Antibody Fv variants against an MSMEG_0570 family protein

The target was an MSMEG_0570 family nitrogen starvation response protein from Gammaproteobacteria.

Target sequence (residues cited without a prefix): MPSVNFTVKWPNGEQIQYYSPSTVIYKYLSMGQCYPSTQFLHQVENGLYAASERIRACYGFACSSAMDNLAMIKHQARLFELSPEDQITVIEMTNK

Starting Fv (heavy chain H: and light chain L:, each numbered sequentially): VH: QVQLVQSGAEVKKPGASVKVSCKGSGYTFKQHYMHWVRQAPGQRLEWIGEIFPLFSTPKYNQKFKGRVTLTVDISASTAYMELSSLRSEDTAVYYCAREAPRLRFANALDIWGQGTLVTVSS VL: DVVMTQSPLSLPVTPGEPASISCRSSQSLLDDLFIDLLNWYLQKPGQSPQLLIYGASNRFSGVPDRFSGSGSGTDFTLKISRVEAEDVGVYYCMQSLHSPFTFGQGTKVEIK

Modelled complex:
């Protein structure tokens, strides 16, 4: 199953690439889509949990990359102290 | 079983430093915020700070900034809190506590260490 | 800092009777996901705090259903429908929205 690199533009302009081990992340994030910060956090959490479960279901072994990336995203969001006006953009999603 | 086990009680003189350890087991240490909270005798719980182990990025209660250092050793699944320039009012039980990982848990502290008594006396 | 104010600070109760603890925040604790970042802990005598309620109203795993939380924004309540002897200890509310995280003064619940 192909994996997905997705790049997030944070409200301070910083662009950071993250990784999903499963294409299931496309059900939760869309390339080019701009999200309110809280909606982004909810959707990326659900998407990376779904990716983690997909890997377990398909390959029969745990892979920590989905949860590592979720932890990194949540940490980054906490550092920015986001507000309701803040927008987060998924600027790139590529299969790998 | 998820648990946090802290180092033993410490007795220190004013002006000294103390370093308390907190070893996590039963979960993926690097993926969860670790918090430090203290409780002086008869007083409320007081938040000291947090650290995100994956990036070793601390955040401090400004009350303690300059005197507290939070660090982690991911390979040992252990968090550390060092408090310097100790005063008698720093006498307290110091707890480590893990943050629950999902947004729905409201950043609650779901697992607590047993506490470490630090006594500062001249 | 967000000030958390609990009432009462001391709550002697008769076993089997209800108890109610108030917690008020100096700022709203409702985030943009409509989650109140307000949590309740019990510290039994000689023990570490333990999580009871998260997000104002959700019981943590293993917490008896006699415990319930309610409220939103700035005013929150913890209720014990029938107090039992094992419920004695100090109850704390904690806000986890604003840095630094802050706790209420504590409410000491004891059997009279």
């Amino acid at each position: 199953m192909p994996s997905v690199n997705f790049t997030v533009k944070w409200p301070n302009g910083e662009q950071i690439q993250y990784y999903s081990p499963s294409t299931v992340i496309y059900k939760y994030l869309s390339m080019g889509q701009c999200y309110p910060s809280t909606q982004f956090l909810h959707q990326v959490e659900n998407g990376l949990y779904a990716a983690s479960e997909r890997i377990r279901a398909c390959y029969g072994f745990a892979c920590s990359s989905a949860m590592d990336n979720l932890a990194m995203i949540k940490h980054q969001a906490r550092l920015f102290e986001l507000s309701p006006e803040d927008q987060i953009t998924v600027i790139e999603m590529t299969n790998k | 079983q998820v648990q946090l086990v802290q180092s033993g009680a410490e007795v220190k003189k004013p002006g000294a430093s103390v370093k308390v350890s907190c070893k996590g087991s039963g979960y993926t240490f690097k993926q969860h915020y670790m918090h430090w909270v203290r409780q002086a005798p008869g007083q409320r719980l007081e938040w000291i700070g947090e650290i995100f182990p994956l990036f070793s990025t601390p955040k401090y209660n400004q009350k303690f900034k300059g005197r507290v250092t939070l660090t982690v050793d991911i390979s040992a699944s252990t968090a550390y809190m060092e408090l310097s320039s100790l005063r008698s009012e720093d006498t307290a039980v110091y707890y480590c506590a893990r943050e629950a990982p999902r947004l729905r848990f409201a950043n609650a502290l779901d697992i607590w260490g047993q506490g470490t008594l630090v006594t500062v006396s001249s | 800092d967000v000030v958390m104010t609990q009432s009462p600070l001391s709550l002697p109760v008769t076993p089997g009777e209800p108890a109610s603890i108030s917690c008020r925040s100096s700022q709203s604790l409702l985030d943009d996901l409509f989650i109140d970042l307000l949590n309740w802990y019990l510290q039994k005598p000689g023990q570490s705090p333990q999580l009871l309620i998260y997000g104002a109203s959700n019981r943590f795993s293993g917490v008896p259903d006699r415990f319930s939380g309610s409220g939103s924004g700035t005013d929150f309540t913890l209720k014990i429908s029938r107090v039992e002897a094992e419920d004695v200890g100090v109850y704390y509310c904690m806000q986890s929205l604003h840095s630094p995280f802050t706790f209420g003064q504590g409410t000491k619940v004891e059997i009279k």

All structures and binding effects described here were computed rather than measured.

The first trial made H:F52N/H:R102A, and all told, this variant was predicted to bind far more weakly than its parent, the starting Fv. H:F52 had rested against A71 and H75 on one target helix, and H:R102 against E45 and Y49 on another. The variant could not be placed reliably on the target, so its contacts were unknown. Shrinking two large side chains plausibly removed needed packing, but their effects could not be separated. Both mutations were dropped.

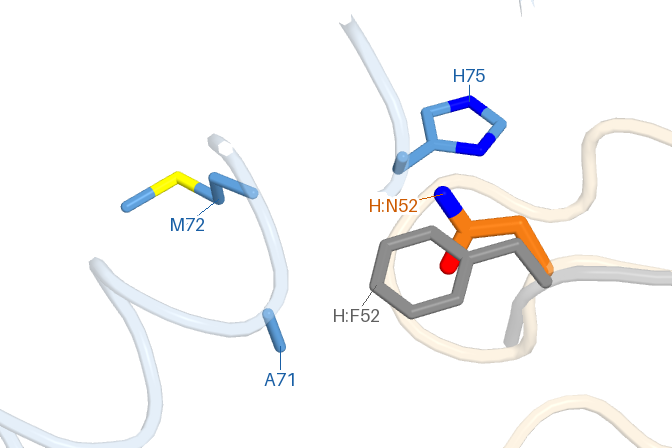
H:F52N with the variant laid onto the parent's pose, showing the old side chain in gray, the new one in orange and target residues A71, M72 and H75 in blue. Here and below, any dashes link polar atoms that lie close in one sampled model; the description keeps to bonds found in a majority of the models.

In the second trial, H:F52L/L:D32Y left the Fv a stronger predicted binder. H:L52 kept the contact with H75 but no longer reached A71. L:D32 had touched T38 and P84, and the tyrosine added L41, L82 and S83, spanning a helix and a neighboring loop. An aromatic ring probably suited these leucine and proline surfaces better than a short, charged side chain, although the trial did not isolate it. Elsewhere, H:L54 met D68, while H:T57 lost its hydrogen bond to H75 and H:K59 its salt bridge to E81. The double mutant became the parent.

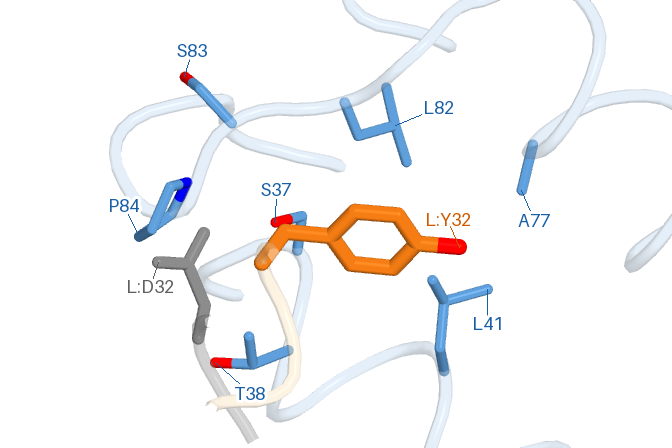
L:D32Y beside target residues S37, T38, L41, A77, L82, S83 and P84.

The third trial introduced H:P101F, which was expected to bind better than the parent. The proline had only grazed E45, Y49 and K74. Phenylalanine lay against Y49, M67, L70, A71 and K74, with a backbone hydrogen bond to K74. Its ring appeared to cover a largely hydrophobic patch between two helices that proline was too small to fill. The mutation was carried forward.

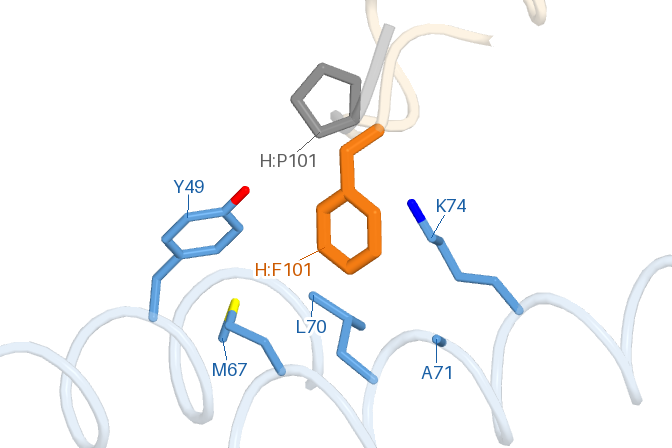
H:P101F among target residues Y49, M67, L70, A71 and K74.

The fourth trial tested L:L33F, and overall the variant was modelled as binding more weakly. Leucine had touched T38, whereas phenylalanine reached Q39 and H42 as well, and H:R102 gained a salt bridge to E45. The adjacent L:Y32, however, traded its packing on S37 and L41 and its backbone hydrogen bond to T38 for packing on T38. The larger ring may have disturbed its neighbor's fit. The parent was retained.

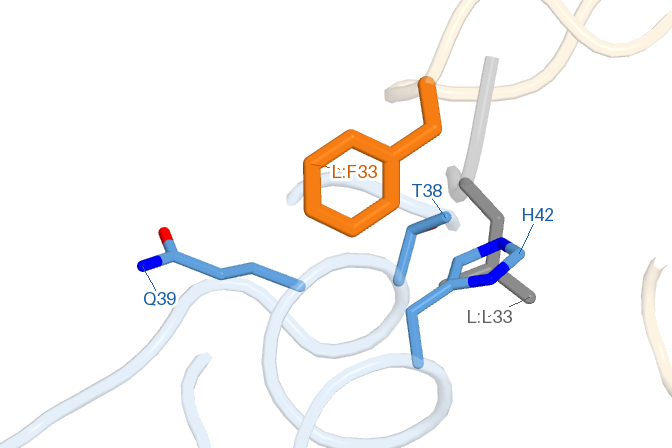
L:L33F near target residues T38, Q39 and H42, with the parent laid onto the new pose.

In the fifth trial, H:Y33W/L:Y32H made the Fv a far weaker binder in the prediction. H:Y33 had hydrogen-bonded to H75 and leaned on R78. Tryptophan touched K74, H75 and R78 but lacked that bond. L:Y32 had covered S37, L41 and L82 through P84, with a backbone hydrogen bond to T38, whereas histidine kept only P84. H:F101 also slipped off A71. Either the missing hydrogen bond to H75 or the reduced light-chain contact could have been responsible, and neither mutation was kept.

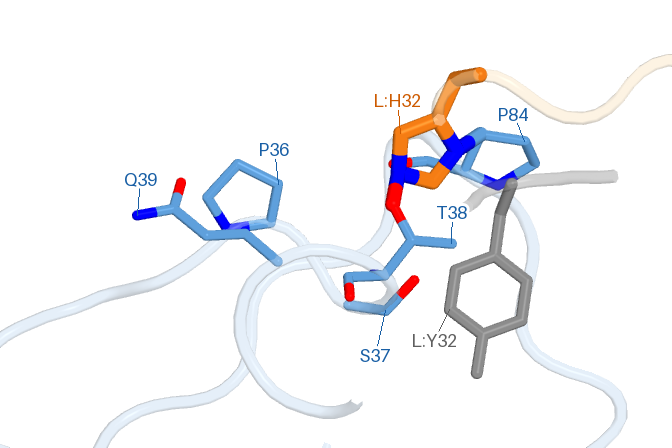
L:Y32H near target residues P36 to Q39 and P84, with the parent laid onto the new pose.

The sixth trial made L:Y32I alone, and relative to the parent it was predicted to bind worse. Isoleucine preserved the backbone hydrogen bond to T38 and the loop contacts at L82, S83 and P84, but gave up S37 and L41 on the helix. A new contact between L:L33 and H42 did not compensate. Hydrophobicity alone therefore seemed insufficient, with the reach of tyrosine needed to cover helix and loop together. Tyrosine stayed.

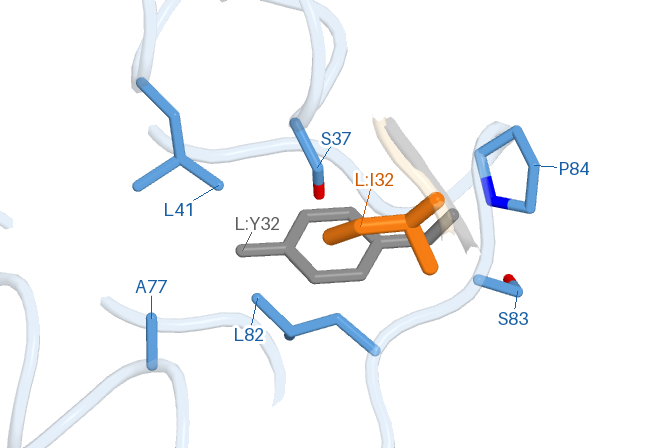
L:Y32I beside target residues S37, L41, A77, L82, S83 and P84.

The seventh trial tested L:L33S, and on balance its computed binding was weaker. Serine left T38, where leucine had rested, and instead touched H42 and hydrogen-bonded to it. Meanwhile L:Y32 gained packing on T38 but lost S37, L82 and S83. Both a larger and a smaller residue had now altered the tyrosine's contacts, suggesting that L:L33 helped to position it. The mutation was discarded.

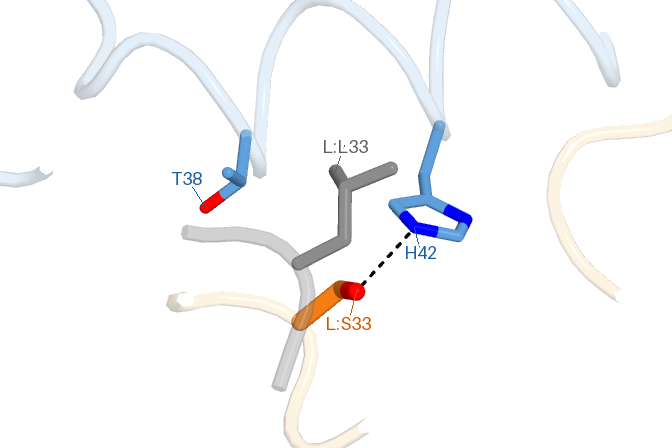
L:L33S near target residues T38 and H42, with the parent laid onto the new pose.

In the eighth trial, H:L52Y/H:L103R yielded a much weaker predicted binder. H:L52 had touched H75, and H:L103 had nestled against L41, E45 and K74, with a backbone hydrogen bond to E45. No dependable model of the new complex emerged. Arginine may have been ill suited to a snug site beside the positive K74, but the tyrosine could also have contributed. The parent stood.

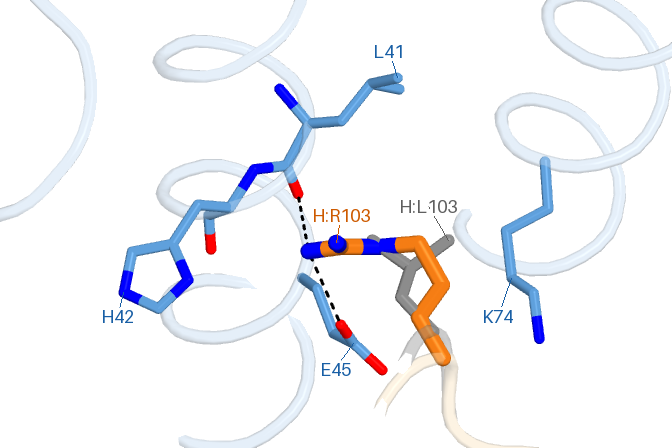
H:L103R with target residues L41, H42, E45 and K74.

The ninth trial introduced H:R102F, which was expected to bind worse than the parent. Arginine had lain against Y49. Phenylalanine touched both E45 and Y49, but H:F101 lost its own contact with Y49. The adjacent rings may have competed for that surface, and the acidic E45 was an unpromising partner for a nonpolar group. Arginine was retained.

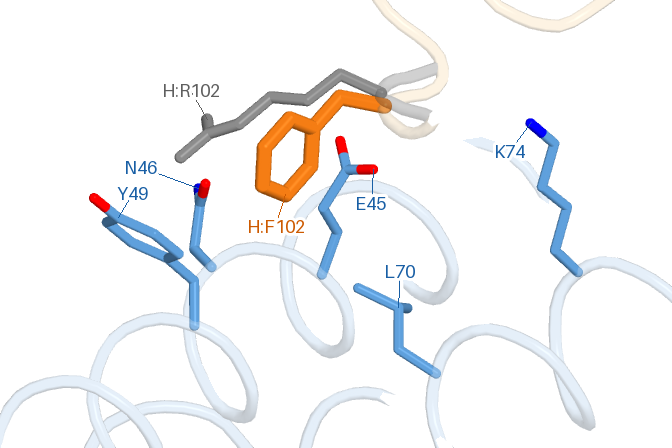
H:R102F with target residues E45, N46, Y49, L70 and K74.

The tenth trial combined H:L52F/H:L103Y, and taken together the mutations were predicted to weaken binding greatly. H:F52 extended the leucine's contact with H75 to A71 and M72, and contacts also appeared elsewhere, including a salt bridge from H:R102 to E45. H:Y103, however, kept only its packing on E45, losing L41, K74 and the backbone hydrogen bond. L:Y32 also lost its bond to T38. The contacts pointed to a tyrosine too bulky for the leucine's site, though it was not tested alone. The pair was rejected.

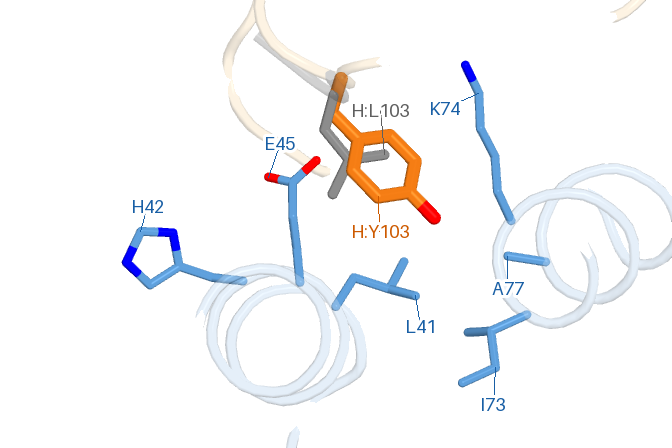
H:L103Y among target residues L41, H42, E45, I73, K74 and A77.

In the eleventh trial, H:K30R/H:R102D left the Fv about as good a binder as before, by prediction. H:R30 preserved the lysine's salt bridge to D68, packed against that residue and added a hydrogen bond to S64. H:D102 replaced packing on Y49 with a hydrogen bond, but brought its negative charge close to E45. A gain at one site may have offset repulsion at the other, or both effects may have been small. The parent was unchanged.

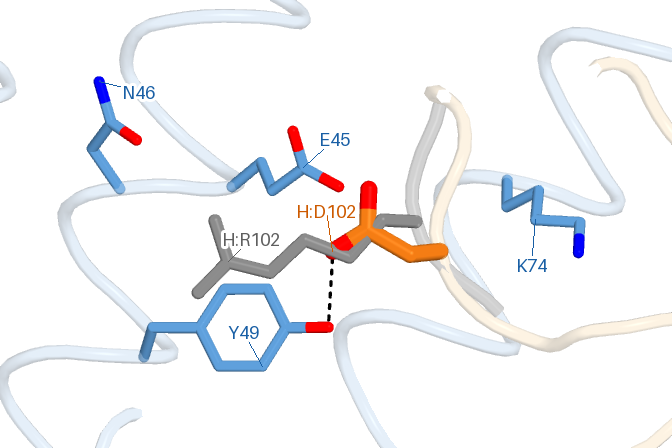
H:R102D with target residues E45, N46, Y49 and K74.

The twelfth trial made H:R102E/L:Y32L, and compared with the parent it was computed to bind far worse. Glutamate kept the arginine's packing on Y49 and added a hydrogen bond to it. L:L32 held S37, P84 and the backbone bond to T38, but lost L41, L82 and S83. H:L103 also came away from L41. The thinner coverage recalled L:Y32I, although the charge reversal could have added to the penalty. Neither mutation was kept.

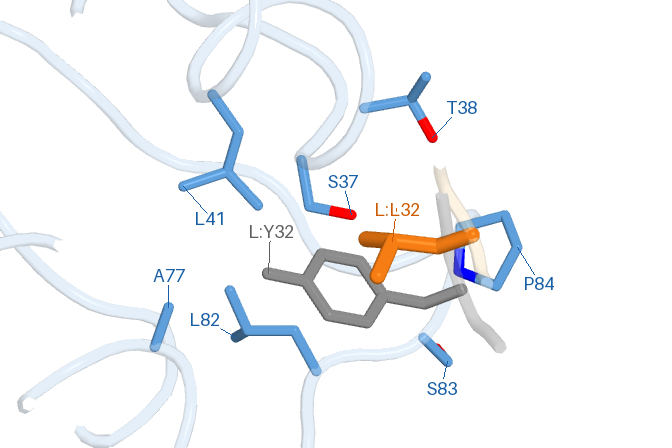
L:Y32L beside target residues S37, T38, L41, A77, L82, S83 and P84.

The thirteenth trial paired H:K30R/H:L52F, and all told, the variant was predicted to bind more strongly. Arginine again supplemented the salt bridge to D68 with packing and a hydrogen bond to S64, as its broad guanidinium group allowed. Phenylalanine covered A71 as well as H75, where leucine had reached only H75. In addition, H:T57 met H75 and L:F34 met T38. Each mutation had appeared before with a different partner, which suggested that those partners had been costly, but neither could be given sole credit here. This variant became the parent.

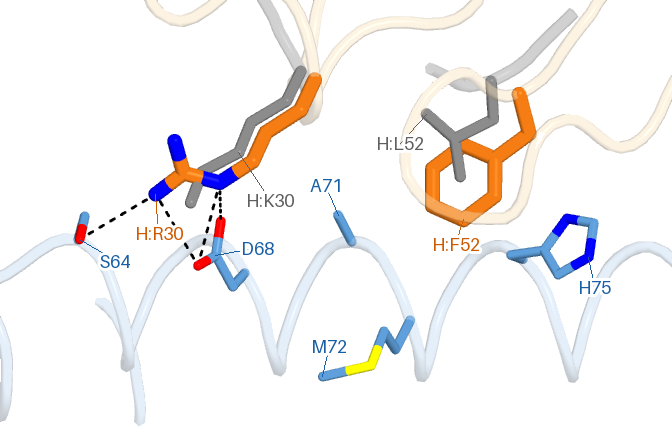
H:K30R/H:L52F with target residues S64, D68, A71, M72 and H75.

In the fourteenth trial, H:E99D made the Fv a weaker predicted binder. Glutamate and aspartate both formed a salt bridge to R78, so the contacts did not explain the result. The shorter side chain may simply have made the bridge with poorer geometry. Glutamate was retained.

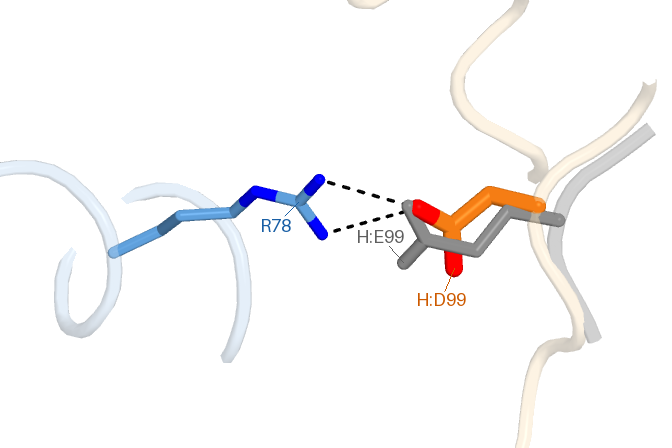
H:E99D with target residue R78.

The fifteenth trial tested H:L103Y/L:Y32E, which relative to the parent was expected to bind far worse. H:Y103 kept the backbone hydrogen bond to E45 but none of the leucine's packing. L:E32 touched only P84, giving up S37, L41, L82, S83 and the bond to T38. H:F101, L:L33 and L:F34 also lost contacts, and new polar links from H:T57 to H75 and H:K59 to E81 did not make up the difference. Both mutations probably spoiled the packing around L41, and both were dropped.

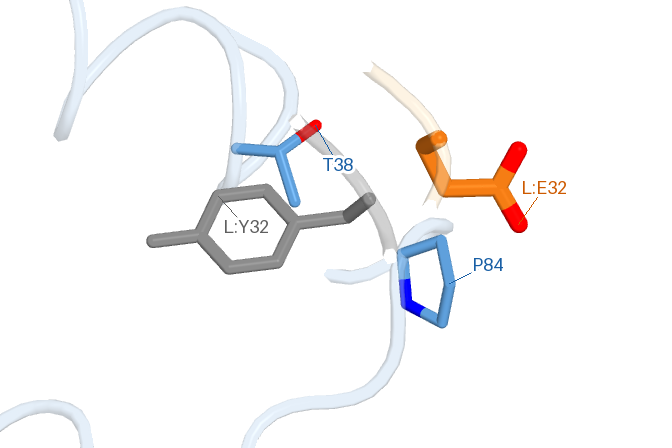
L:Y32E near target residues T38 and P84, with the parent laid onto the new pose.

The sixteenth trial repeated L:L33F in the current parent, and overall the variant was again modelled as binding more weakly. Phenylalanine kept T38 but exchanged L41 for H42. L:Y32 shifted its packing from S37 to T38, L:F34 left T38, and H:R30 lost its hydrogen bond to S64. Despite gains elsewhere, including the salt bridge from H:K59 to E81, the ring once more seemed to unsettle its neighbors. Leucine stayed.

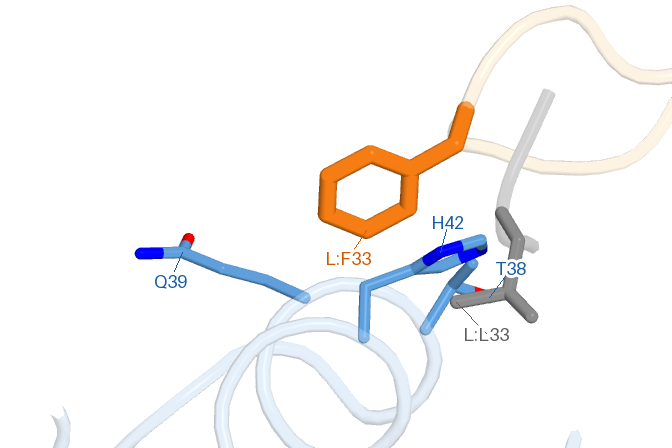
L:L33F with target residues T38, Q39 and H42, the parent being laid onto the new pose.

The best design was therefore that of the thirteenth trial, which was predicted to bind far better than the starting Fv. It differed from the start by H:K30R/H:P101F/L:D32Y, since position H:52 had returned to phenylalanine.

Final Fv: VH: QVQLVQSGAEVKKPGASVKVSCKGSGYTFRQHYMHWVRQAPGQRLEWIGEIFPLFSTPKYNQKFKGRVTLTVDISASTAYMELSSLRSEDTAVYYCAREAFRLRFANALDIWGQGTLVTVSS VL: DVVMTQSPLSLPVTPGEPASISCRSSQSLLDYLFIDLLNWYLQKPGQSPQLLIYGASNRFSGVPDRFSGSGSGTDFTLKISRVEAEDVGVYYCMQSLHSPFTFGQGTKVEIK

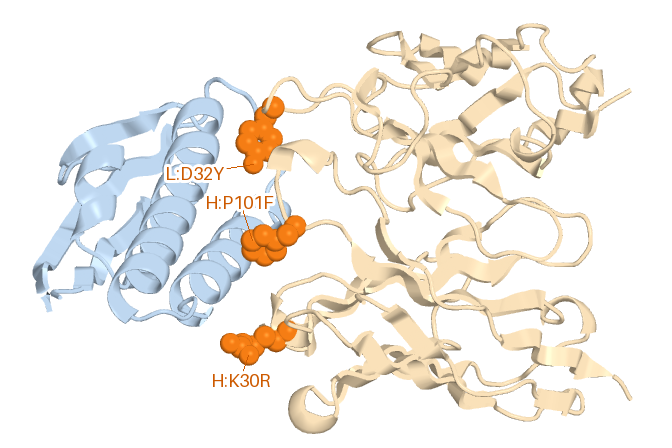
The whole final complex, with the target in pale blue, the Fv in pale orange and the side chains that differ from the start as orange spheres.

Against this target, the predictions favored two well-placed aromatic rings: phenylalanine at H:101 on the patch formed by Y49, M67, L70, A71 and K74, and tyrosine at L:32 spanning S37, L41 and the loop at L82 and S83. Around L41 they favored leucine at both H:103 and L:33. Arginine at H:30, facing S64 and D68, and phenylalanine at H:52, over A71 and H75, were favored as a pair. The preferred interface also kept H:Y33 hydrogen-bonded to H75, H:R102 against Y49, and the glutamates H:E50 and H:E99 paired with R78.

The predictions disfavored smaller or charged replacements for L:Y32, phenylalanine or serine at L:33, phenylalanine at H:102 and a shorter acid at H:99. Tyrosine or arginine at H:103 and tryptophan at H:33 also fared poorly, though they were tested only in double mutants. Added contacts were no guarantee of better predicted binding, especially when they came at the expense of H:F101 or L:Y32.